The target is the intracellular proteinase inhibitor BsuPI domain-containing protein from Actinomycetota, or possibly one domain of it: MSVKPNPVAVGENLVLNISAANTAKESRKLSFRSSQRYDFWVVDASGDEVWRWSEGRMFAQVLEDVVLESSRKSEFTESWSLIDSKGAPVKAGEYKVFGAVIADELKSEELEIEVGVRAAAQ

The starting design is a 67-residue minibinder: SPRYRVRARVERRPDGTYVIREVELRVERDGIRRRLRVYPPAGLRLTRPEAAFYLLALIAFLLALAQ

This is the structural model for those sequences.
Amino acid sequence: MSVKPNPVAVGENLVLNISAANTAKESRKLSFRSSQRYDFWVVDASGDEVWRWSEGRMFAQVLEDVVLESSRKSEFTESWSLIDSKGAPVKAGEYKVFGAVIADELKSEELEIEVGVRAAAQ
Amino acid sequence: SPRYRVRARVERRPDGTYVIREVELRVERDGIRRRLRVYPPAGLRLTRPEAAFYLLALIAFLLALAQ
Repeated sequence: MSVKPNPVAVGENLVLNISAANTAKESRKLSFRSSQRYDFWVVDASGDEVWRWSEGRMFAQVLEDVVLESSRKSEFTESWSLIDSKGAPVKAGEYKVFGAVIADELKSEELEIEVGVRAAAQ
Repeated sequence: SPRYRVRARVERRPDGTYVIREVELRVERDGIRRRLRVYPPAGLRLTRPEAAFYLLALIAFLLALAQ
């Protein structure tokens, strides 16, 4: 999982990337129970969630199995405009960005990166 | 470049209506195999032309998701 830029200024976008890679020699199966493949969410220094990518989104009731041969991966990219779930710019400070691939085999493997948010340039 | 295969399981009811039980799309590319499945409601009973249209719509939907 990666984020860029870090630190980021209010008014810019944070690019979020997560992947599920098969580093084993045998094939690996990922099982998805809807059209949702991933999620990203951000919490502030108090631990309060300020943004979640999946919030307000609808996902189709489609089952999918993905079989990755050795060395193959599935990769996902999103961006966050530094606007909280209420439509307000977030305050400058330290944040934690979380990501997960929503496969049954990986849903408990939440990844975390700290990101610094700077005030908007005047 | 991806290889696609489509399968559908359709049941004709005694009253002459149709129920689509499952639509499956398989996609294979570069060591990645995907199997997408949808299970429409069993209570959705369709005339023959409605079933044909709905089946094509479901296939198109799965193809769009597989992009």

All structures and binding effects described here are computed predictions, not measurements.

The site centres on the target strand from L63 to L68. The binder's third strand lies alongside it, with binder R33, R35 and R37 making backbone hydrogen bonds to target V67, D65 and L63, respectively. At one end, a binder loop reaches target E69 and R72. At the other, binder L36 joins the helix residues F61, L62 and L65 around target V62, which sits in a loop.

## Mutant 1: R33K

R33K is predicted to be harmless but no help, so the starting design remains the running best. Lysine keeps this strand position's backbone hydrogen bond to target V67 and gives up arginine's packing against it, which suggests that the packing contributes little.

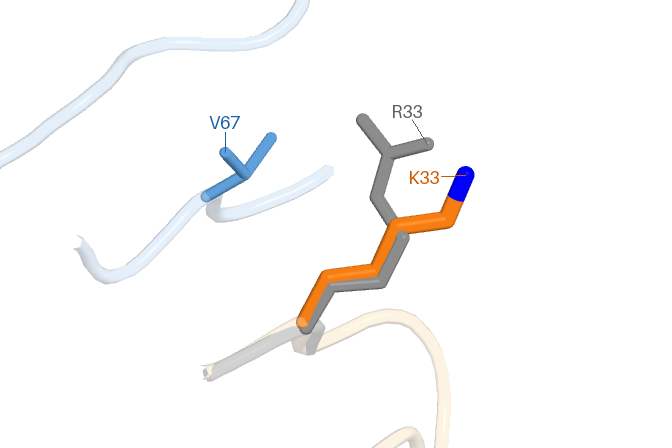
R33K beside target V67, with the old side chain in gray, the new one in orange and the target in blue. Only one of the repeated predictions is pictured each time, with dashes for its possible hydrogen bonds; some don't hold up in repeat predictions, and the text doesn't count them.

## Mutant 2: L36P/L62M

L36P/L62M is predicted to bind far worse. Binder positions 36, 62 and 65 all lose contact with target V62, and binder R37 stops packing against target L63. Proline suits strands poorly and may distort this one, but the helix edit could share the blame.

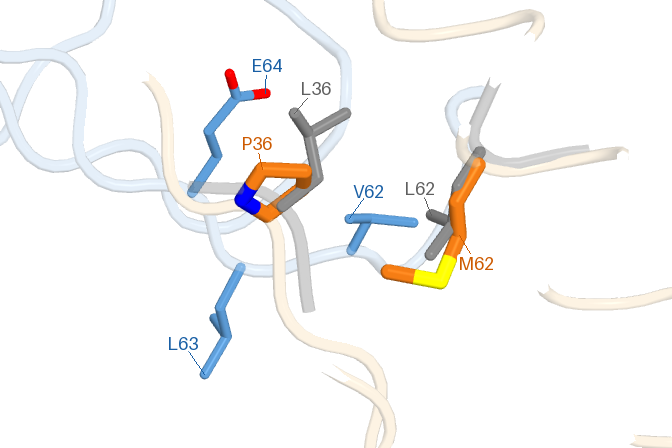
L36P/L62M with target V62, L63 and E64.

## Mutant 3: R37K

With R37K, predicted affinity is much lower. The binder's arginine lies against target L63 and forms a salt bridge with target D65, whereas the lysine mutant cannot be placed reliably. Positive charge alone seems insufficient, perhaps because arginine's reach and broad, flat tip matter.

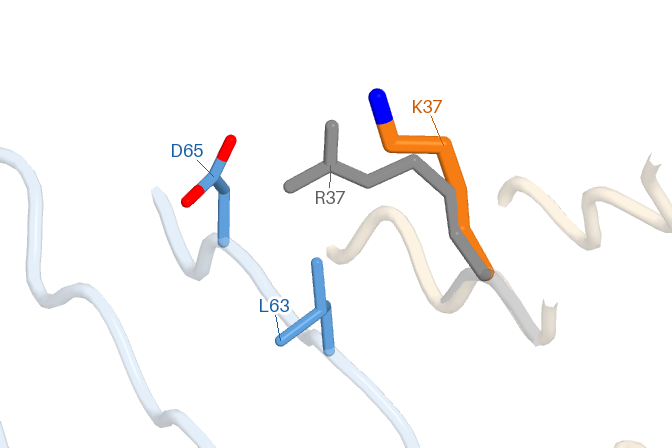
Binder R37K near target L63 and D65.

## Mutant 4: L36K

L36K is far less likely to bind, by the model. Leucine rests against target V62 and E64, and with lysine no dependable complex emerges. A charge is probably costly beside the hydrophobic valine, even with a glutamate nearby.

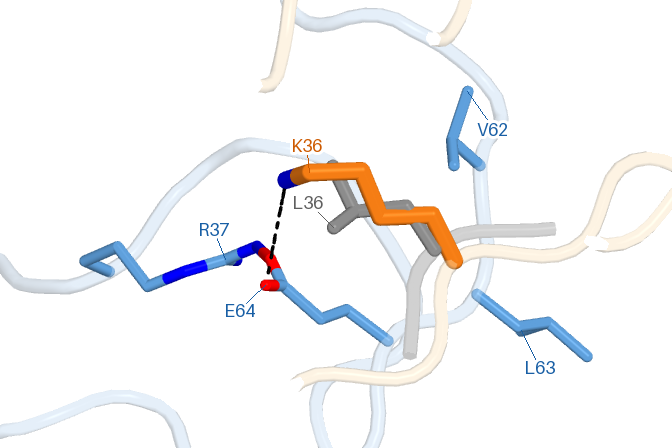
L36K among target R37, V62, L63 and E64.

## Mutant 5: R33N

R33N is predicted to be helpful and becomes the running best. Asparagine retains the backbone bond to target V67 without packing against it. Lysine does the same for no gain, so the contacts do not explain the improvement.

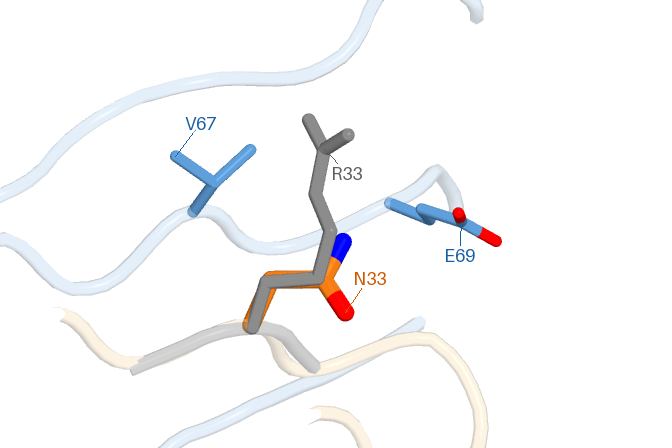
R33N alongside target V67 and E69.

## Mutant 6: D30E/R37Y

D30E/R37Y is predicted to be very harmful. In the running best, binder D30 has a backbone hydrogen bond to target R72, and binder R37 pairs with target D65. The mutant's placement is uncertain. Tyrosine cannot supply that salt bridge, though the effects of the two edits cannot be separated.

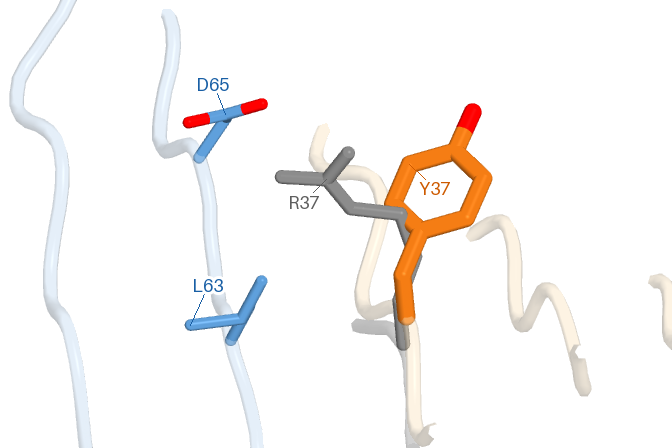
R37Y laid onto the earlier design's pose, with target L63 and D65.

## Mutant 7: D30G

Predicted affinity is far lower with D30G. The binder docks differently, and this loop position's backbone hydrogen bond goes to target R28 in place of R72. Glycine's flexibility may loosen a turn that helps align the strand.

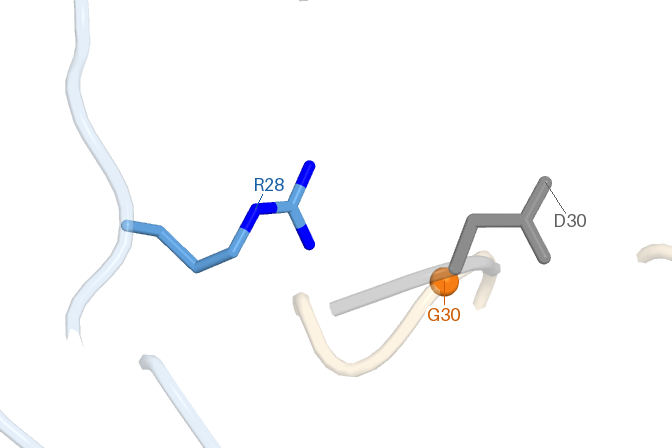
D30G near target R28, with the old binder laid onto the new pose.

## Mutant 8: L36F

Added to the R33N design, L36F is predicted to bind much worse. Phenylalanine touches target V62 and E64 just as leucine does, so the contacts offer no explanation. The larger ring may fit poorly among the binder side chains surrounding that valine.

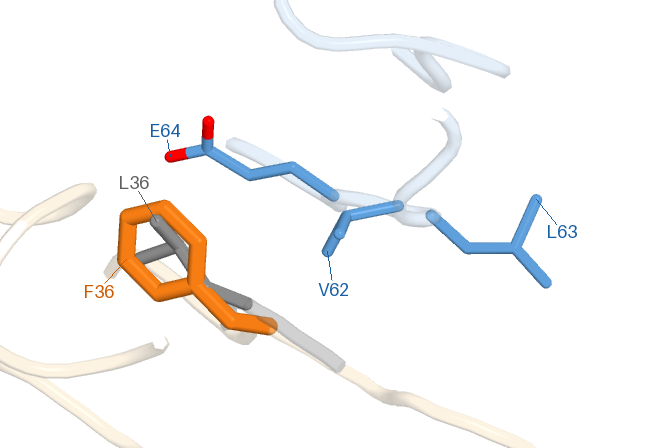
L36F with target V62, L63 and E64.

## Mutant 9: A8V

A8V leaves predicted affinity about the same and is not kept. The position lies on the binder's first strand, where neither alanine nor valine makes lasting contact with the target.

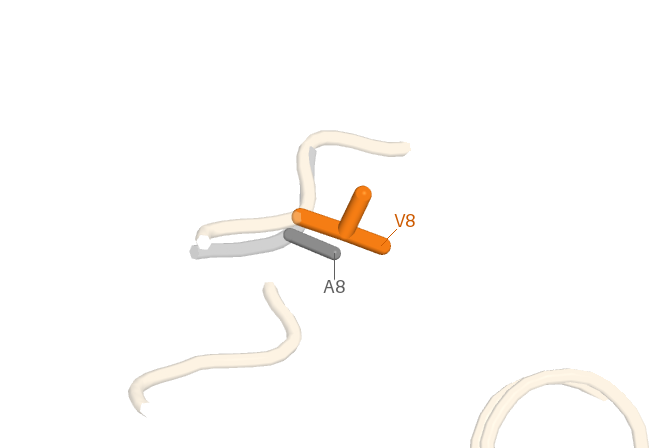
A8V, with no target residue close enough to draw.

## Mutant 10: I32Y/L36T

By the model, I32Y/L36T is much less likely to bind. Binder I32 normally nestles against target L68 and R72, and binder L36 against target V62 and E64, but this mutant has no well-defined position. A bulky ring at 32, a small polar residue at 36, or both could spoil the strand's fit.

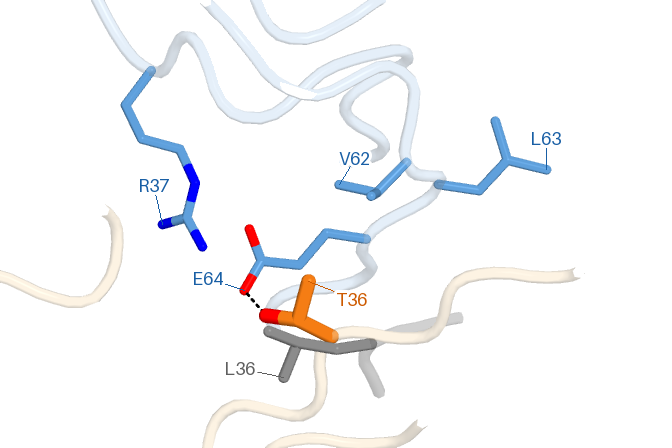
L36T with target R37, V62, L63 and E64.

## Mutant 11: L56R/F61L

L56R/F61L is predicted to bind better, and both helix edits join R33N in the running best. Position 56 has no persistent target contact before or after. Binder F61 packs against target A60 and V62, while the smaller leucine only grazes V62, and binder L65 gains contact with target S35. Less bulk may let the helix settle differently, but neither edit can be credited alone.

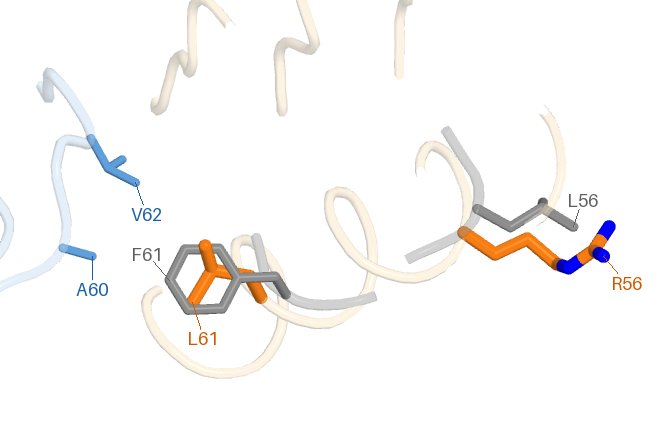
L56R/F61L with target A60 and V62.

## Mutant 12: R34H

R34H is predicted to be strongly harmful. Histidine keeps this strand position against target V66 but replaces the salt bridge to target E64 with a hydrogen bond. That bridge appears to outweigh both a new contact between binder V38 and target V62 and any relief from the nearby positive charge of target R37.

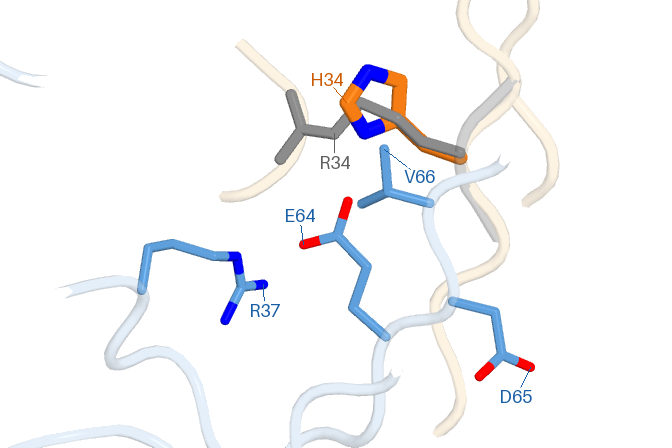
R34H among target R37, E64, D65 and V66.

## Mutant 13: L36F

On the design carrying L56R/F61L, L36F gives higher predicted affinity and is carried forward. The ring keeps leucine's contacts with target V62 and E64, and binder V38 now also meets target V62. The contrast with mutant 8 shows that this edit depends on its background. Plausibly, shrinking binder residue 61 makes room for a ring at 36.

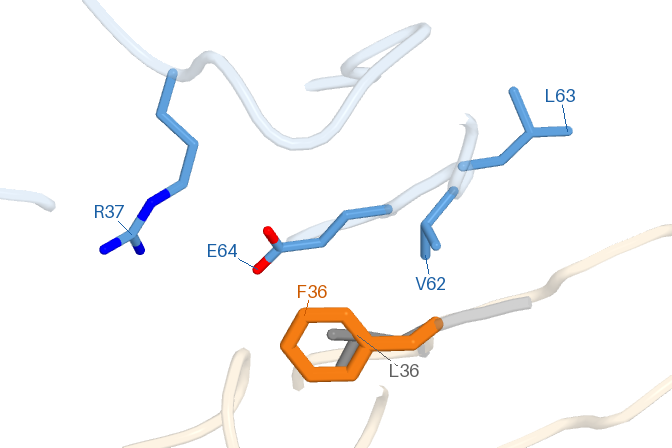
L36F beside target R37, V62, L63 and E64.

## Mutant 14: L61W

L61W is predicted to bind worse. Where leucine brushes target A60 and V62, tryptophan packs against A60. However, binder V38 and L62 lose target V62, and binder L65 loses target S35. The large ring may prop the helix away, consistent with limited room around positions 36 and 61.

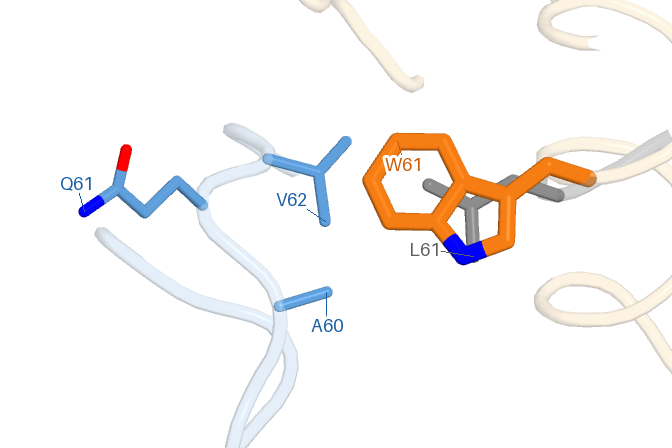
L61W next to target A60, Q61 and V62.

## Mutant 15: G31E

G31E makes binding far less likely, by the model. The loop glycine shares a backbone hydrogen bond with target E69, and the glutamate mutant finds no convincing placement. The turn may need glycine's backbone freedom, or the new charge may repel that target glutamate.

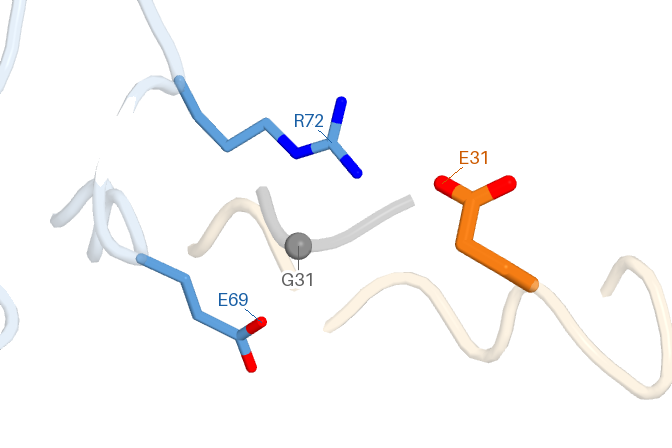
G31E laid onto the earlier design's pose, with target E69 and R72.

## Mutant 16: R34W/Y39F

For R34W/Y39F, predicted affinity is much lower. The binder moves to a different surface: residue 34 leaves target E64 and V66 for a mostly hydrophobic patch including I18, V101 and L111, while residue 39 trades target L63 for V15. Losing the salt bridge may encourage the move, though Y39F could contribute.

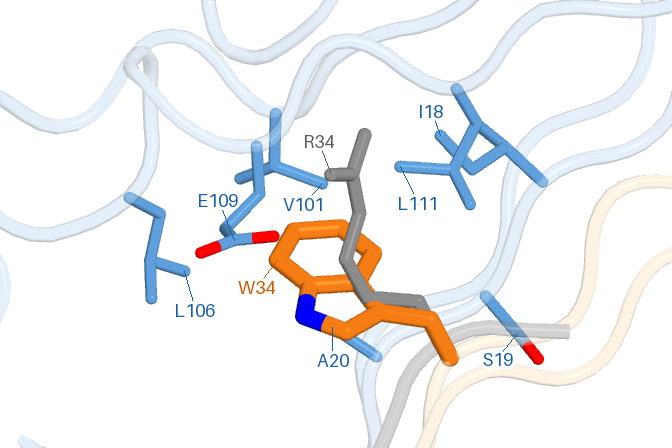
R34W near target I18, A20, V101, L106, E109 and L111, with the old binder laid onto the new pose.

## Mutant 17: I32A/L65V

I32A/L65V is predicted to be highly harmful. Binder I32 covers target L68 and R72, and binder L65 covers target S35 and V62. With both shortened, the model cannot settle on a complex. Packing probably suffers at both ends of the site, but each edit's share is unknown.

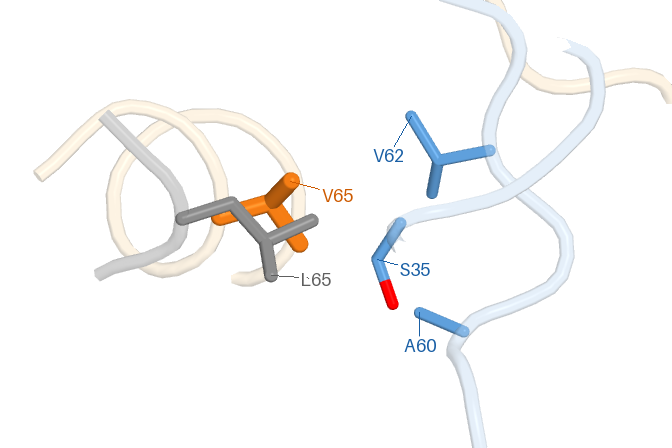
L65V with target S35, A60 and V62.

## Mutant 18: Y39V/I59T

Y39V/I59T is predicted to bind worse. Binder Y39, just past the strand, leans on target L63, and valine loses that contact. Helix position 59 has no consistent target contact in either form. The lost packing is the simpler explanation, although threonine could also weaken the helix.

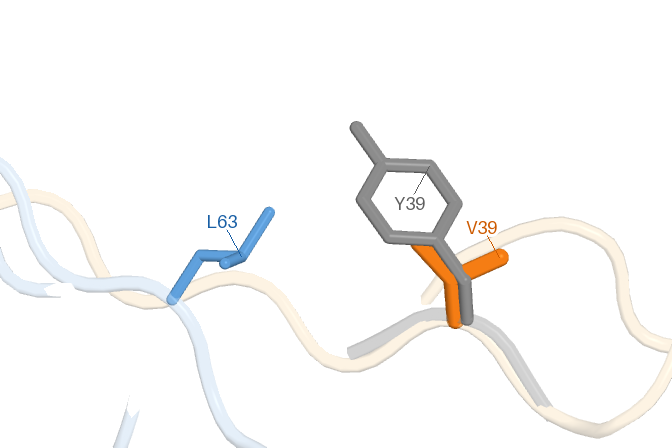
Y39V beside target L63.

## Mutant 19: R37F

R37F has far lower predicted affinity. Phenylalanine preserves both the backbone bond and the packing with target L63, but loses the salt bridge to target D65. This points to the bridge as an important part of arginine's role.

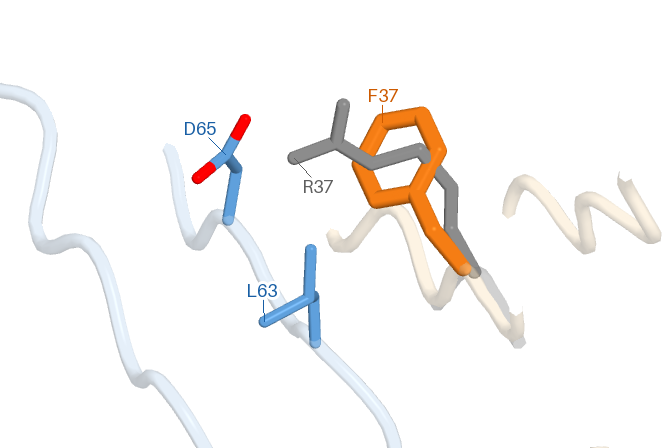
Binder R37F with target L63 and D65.

## The overall best design

The best design is mutant 13, which carries R33N/L36F/L56R/F61L: SPRYRVRARVERRPDGTYVIREVELRVERDGINRRFRVYPPAGLRLTRPEAAFYLRALIALLLALAQ

It is predicted to bind far better than the starting design, and its interface is modelled with confidence.

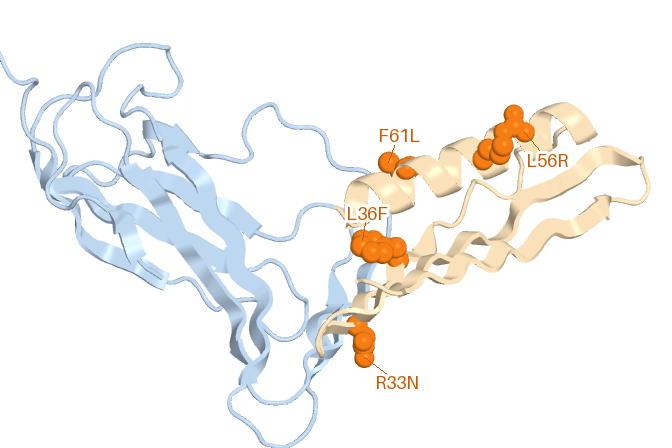
The final complex, with the target in pale blue, the binder in pale orange and side chains that differ from the start as orange spheres.

## What the target wants

The predictions favor a binder strand paired with target L63, D65 and V67, with arginines at binder positions 34 and 37 forming salt bridges to target E64 and D65. Every replacement tried for either arginine fares badly, even lysine at 37. Binder position 33 contributes through its backbone and does best with asparagine among the residues tried. The preceding loop is best left with D30 and G31.

They also favor a closely fitted hydrophobic cluster around target V62, made of binder F36, V38, L62 and L65. The ring at 36 helps only alongside L56R/F61L, so positions 36 and 61 are best chosen together, avoiding rings at both or lysine at 36. Binder I32 and Y39 supply packing at either end of the strand and seem worth keeping, although the evidence for them comes only from paired edits.